Interviewer: The target is a pentapeptide repeat-containing protein from an uncultured Akkermansia species.

Target sequence: MWMNGEEGGVKANLWLNDLRGMDLSGMDLREVNLLQAFLNHANLRGANLSGVNLCDASLYGADLTGANLEGACLYRTDLTNANLSNANLRDANLTEADLTDAVTDGADFTNASLFGAIH

Starting minibinder: SAEEEEELFEVYNEIRDLVMGLLDAVDNSGLSEGEKERRKAVLRAAMSEVAAETKERAKEIDAQ

All structures and binding effects here are computed, not measured in a laboratory.

What does D62E do to the binder?

Designer: Predicted binding is much weaker. D62, on helix 2, rests against the target's Y60. Glutamate keeps the charge and adds just one carbon, yet the mutant cannot be placed reliably, so the cause is unclear.

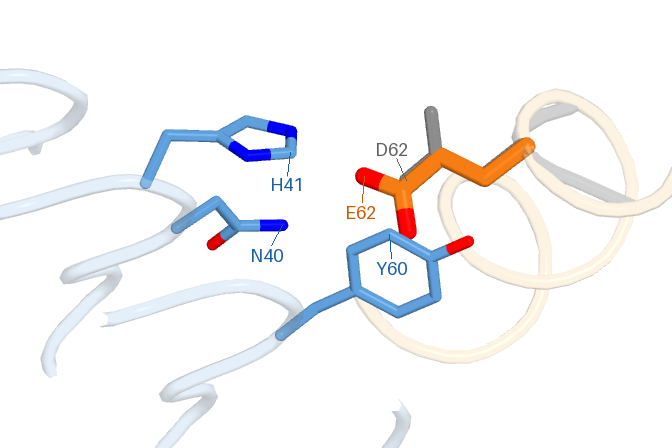
D62E overlaid on the earlier pose near target N40, H41 and Y60, with the old side chain gray, the new one orange and target residues blue. Throughout, dashed lines are the polar contacts of just the one model drawn; some don't hold up in repeat predictions, and the text doesn't count them.

Interviewer: And F9S, on helix 1?

Designer: It ranks far lower. The F9 ring lies against the target's R20 and F38, a surface that small, polar serine probably cannot cover. No dependable binding position emerges.

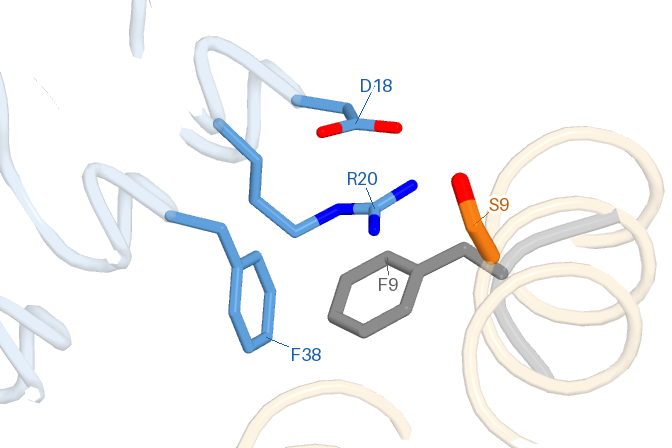
F9S overlaid near target D18, R20 and F38.

Interviewer: How about R44K with T54V?

Designer: The pair is computed to be favorable and enters the working design. On helix 2, lysine touches the target's W15 as arginine does, and valine keeps threonine's contact with target F38. Swapping a hydroxyl for a methyl may suit that aromatic neighbor, though neither replacement is tested alone. Binder F9 also gains contact with target D18.

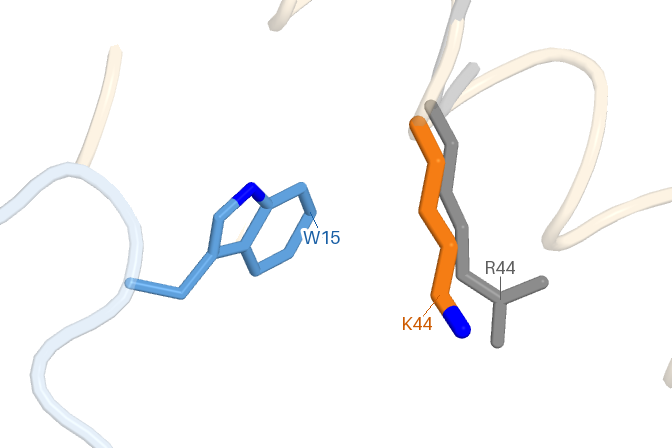
R44K beside target W15.

Interviewer: What happens with K55V and K59R?

Designer: The mutant scores far below the working design, and its placement is uncertain. K55 lies against target F38 and A57 and hydrogen-bonds to the backbone of D56 and R76, which valine's side chain cannot do. K59 forms salt bridges with target D78 and D98. Arginine keeps that charge, so I suspect K55V more, without proof.

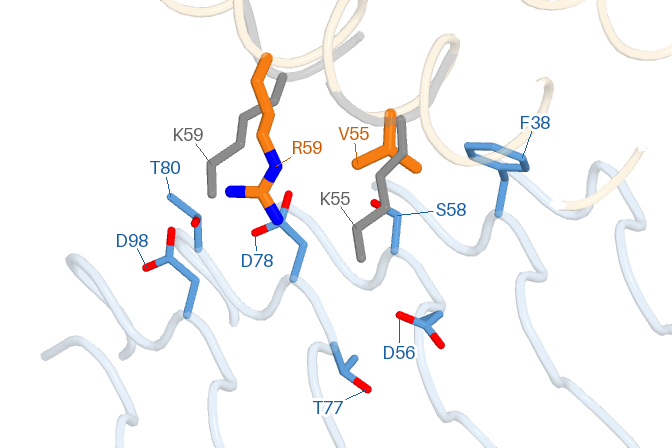
K55V and K59R overlaid near target F38, D56, D78 and D98.

Interviewer: What about R16Y plus K44V?

Designer: The predicted effect is strongly negative. Binder R16 leans on target L16, and K44 on target W15. A rigid ring and a short branched side chain may fit poorly in place of these long, flexible ones, but there is no trustworthy complex to inspect.

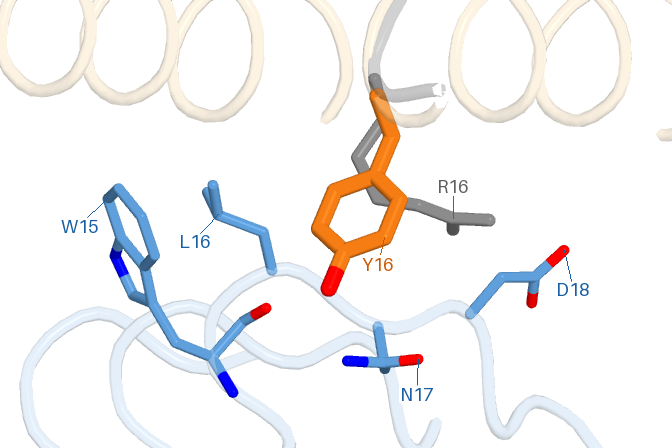
R16Y overlaid near target W15, L16, N17 and D18.

Interviewer: And F9M together with N13D?

Designer: That ranks much lower, with no settled binding position. Methionine removes the ring that touches target D18, R20 and F38. N13 hydrogen-bonds to D18, and an aspartate there could repel it. Either replacement might be responsible.

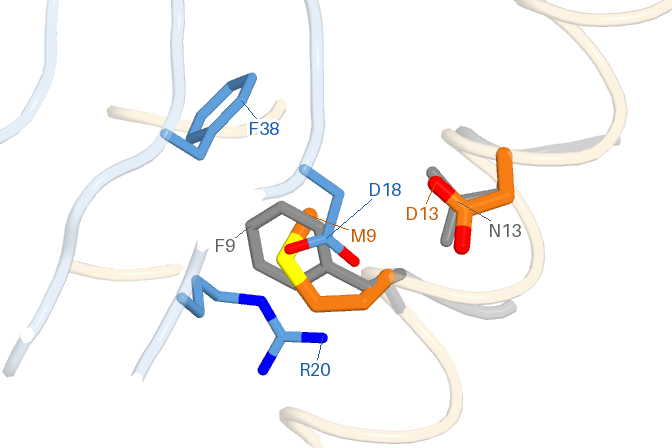
F9M and N13D overlaid near target D18, R20 and F38.

Interviewer: How do R16A and M20F fare?

Designer: They are computed to be highly unfavorable. Alanine removes most of the side chain resting on target L16, while phenylalanine stiffens and enlarges one that touches W15 and L16. The modelled complex is too uncertain to show which matters.

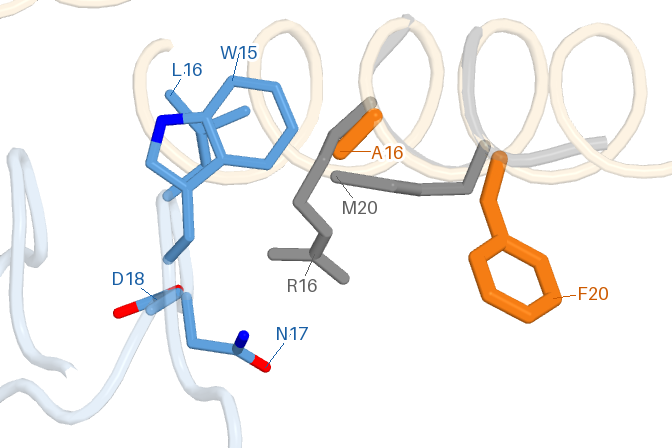
R16A and M20F overlaid near target W15, L16, N17 and D18.

Interviewer: What does A63L do?

Designer: Predicted binding is far weaker. A63, at the end of helix 2, only grazes target Y60. Leucine might crowd that spot, but the mutant has no reliable placement, and so faint a contact explains little.

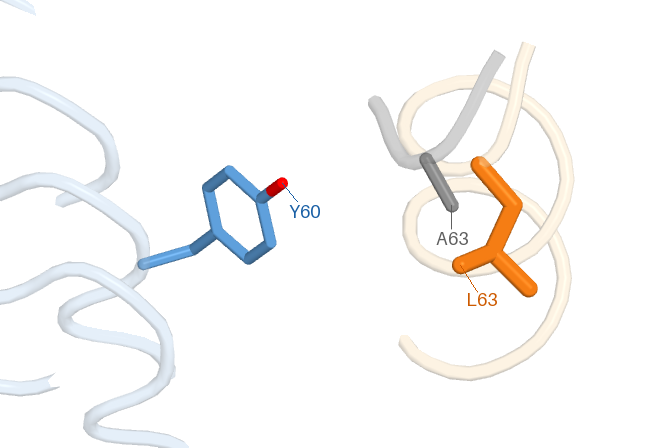
A63L overlaid near target Y60.

Interviewer: And M47F?

Designer: It scores far below the working design. Both side chains reach target L16 from helix 2, so the contacts don't explain the drop. Flexible methionine may simply fit better than a rigid ring.

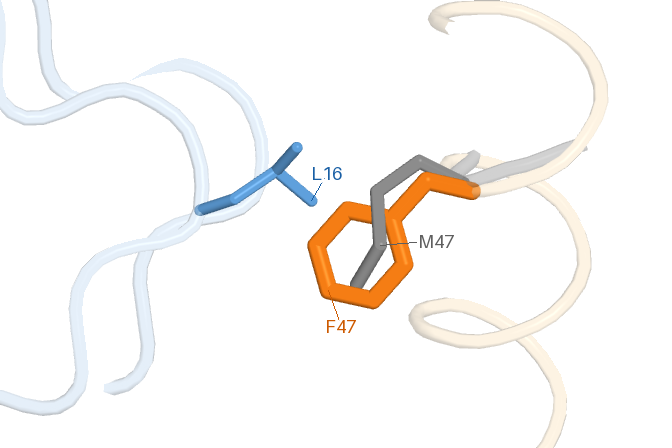
M47F beside target L16.

Interviewer: What comes of R39A?

Designer: It ranks higher and joins the working design. Neither residue makes a lasting contact with the target, so the interface offers no explanation. Alanine favors helices, and an indirect effect on helix 2 is possible.

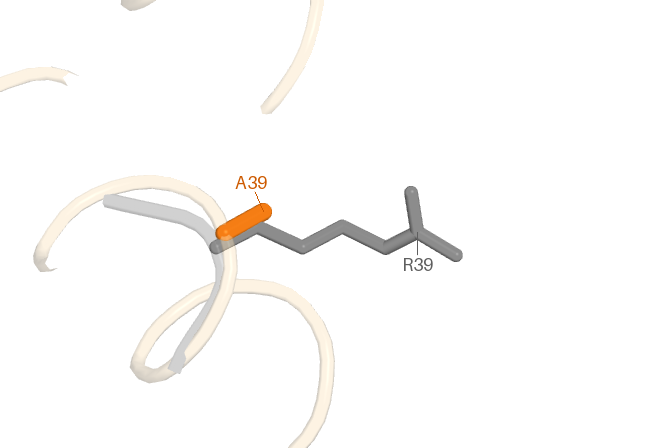
R39A, with no target residue close enough to draw.

Interviewer: How about S48L with D62S?

Designer: The predicted effect is heavily negative. S48 hydrogen-bonds to target Q36 through both side chain and backbone, whereas leucine merely touches it. S62 stays against target Y60 but lacks the backbone hydrogen bond that D62 makes in the working design. Losing these polar links plausibly costs the mutant, in unknown shares.

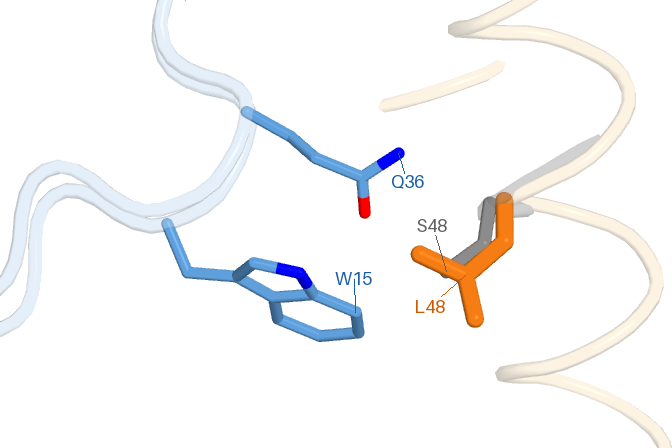
S48L beside target W15 and Q36.

Interviewer: And R16E combined with M47L?

Designer: That scores far lower and yields no convincing complex. Both original residues contact target L16. Glutamate brings negative charge near target D18, and leucine branches where methionine is slender, so either could disturb this patch.

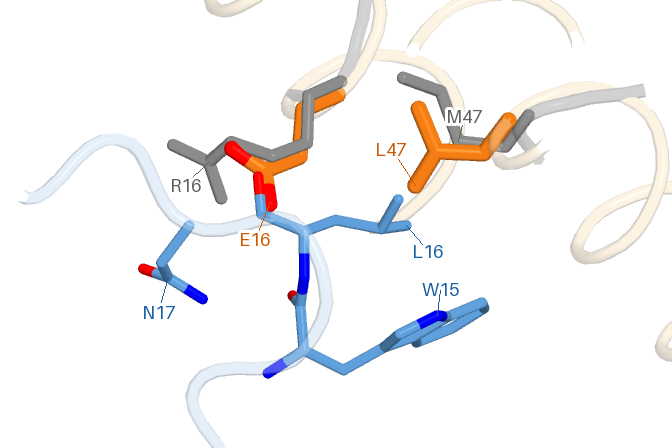
R16E and M47L overlaid near target W15, L16 and N17.

Interviewer: What does F9D give?

Designer: Much weaker predicted binding, and an uncertain placement. Aspartate could in principle pair with target R20, but it gives up the ring's contacts with D18, R20 and F38 and may repel D18. As with serine, the missing ring is the likely problem.

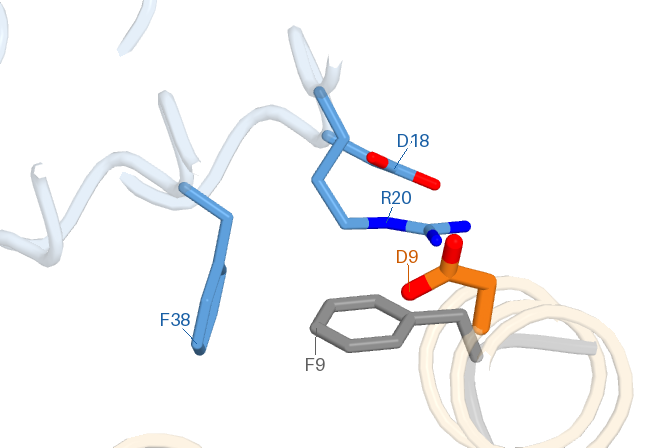
F9D overlaid near target D18, R20 and F38.

Interviewer: What about L23I and D62Y?

Designer: The predicted effect is positive, so both pass into the working design. Y62 stays against target Y60, trading the backbone hydrogen bond for a hydrogen bond to target N40. On helix 1, L23 only brushes target W15, and I23 has no consistent contact. Binder K55 gains contact with D78, while K59 loses its D78 salt bridge and F9 its D18 contact. A ring with a hydroxyl seems well suited to Y60 and N40, but its contribution isn't isolated.

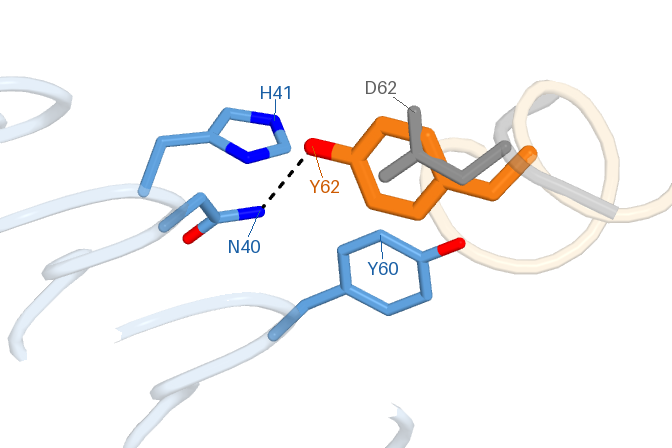
D62Y beside target N40, H41 and Y60.

Interviewer: And F9M paired with Y12F?

Designer: The pair is computed to be very unfavorable. M9 still touches target R20 and F38, and adds D18. F12 contacts F38 and L16 but lacks the hydroxyl through which Y12 bonds to the L16 backbone. Binder A51 also loses contact with F38. The lost bond, the lost F9 ring or both could account for the drop.

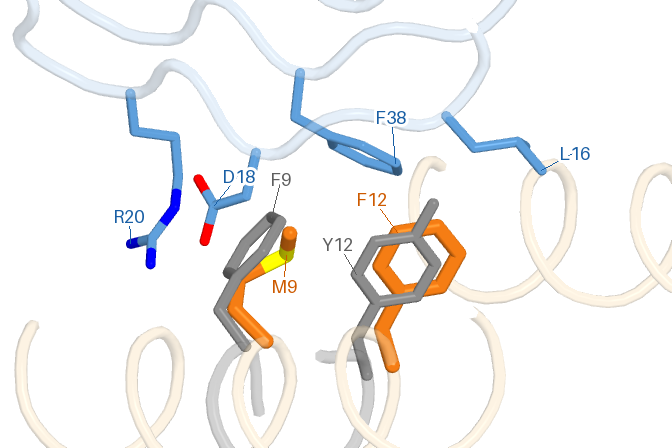
F9M and Y12F beside target L16, D18, R20 and F38.

Interviewer: How does M20F with Y62E turn out?

Designer: It ranks about level, and the working design stays as it is. F20 keeps the contact with target W15 and adds L16. E62 remains against Y60 and hydrogen-bonds to target H41 instead of N40. Binder K59 regains its D78 salt bridge and touches Y60, while K55 loses D78. Both new residues appear in earlier mutants that rank far lower, so their effects seem to depend on context. This also casts suspicion on R16A in its pairing with M20F.

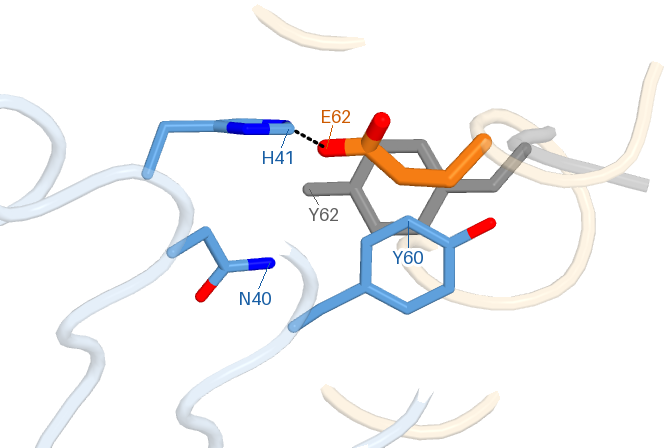
Y62E beside target N40, H41 and Y60.

Interviewer: Which design is best overall?

Designer: The one carrying L23I, R39A, R44K, T54V and D62Y. It ranks far above the start, and its interface is predicted with confidence.

Final sequence: SAEEEEELFEVYNEIRDLVMGLIDAVDNSGLSEGEKERAKAVLKAAMSEVAAEVKERAKEIYAQ

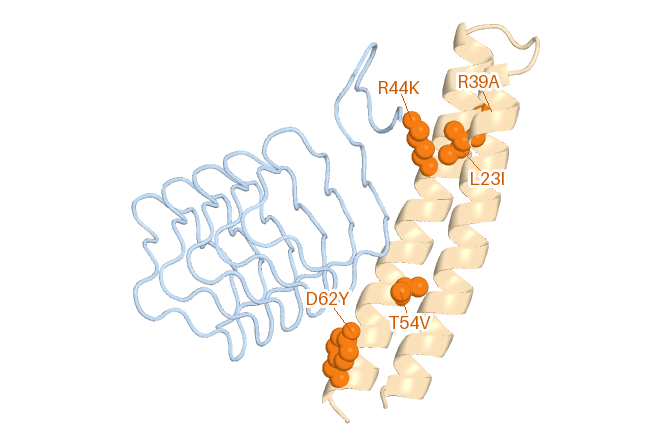
The final complex, with the target pale blue, the binder pale orange and side chains that differ from the start as orange spheres.

Interviewer: What does this target want from a binder?

Designer: The predictions favor two helices covering the exposed aromatic and nonpolar residues of its loops. Target F38 gathers binder F9, Y12, A51, V54 and K55, with a ring preferred at 9. Target W15 and L16 take long side chains from R16, M20, K44 and M47.

Around these, the favored design supplies matching polar partners. Y12 bonds to the target's L16 backbone, N13 to D18 and S48 to Q36, while E5 and E6 pair with R20. K55 reaches backbone at target D56, A57 and R76, and K59 pairs with D98. Position 62 lies against Y60, where a tyrosine can also bond to N40, though glutamate can serve in some settings. Away from the interface, alanine is preferred to arginine at 39.

The predictions argue most directly against serine or aspartate at 9, phenylalanine at 47 and leucine at 63. Evidence from paired replacements also discourages changing R16, adding acid near target D18, or removing the hydrogen-bonding groups at 12, 48 and 55.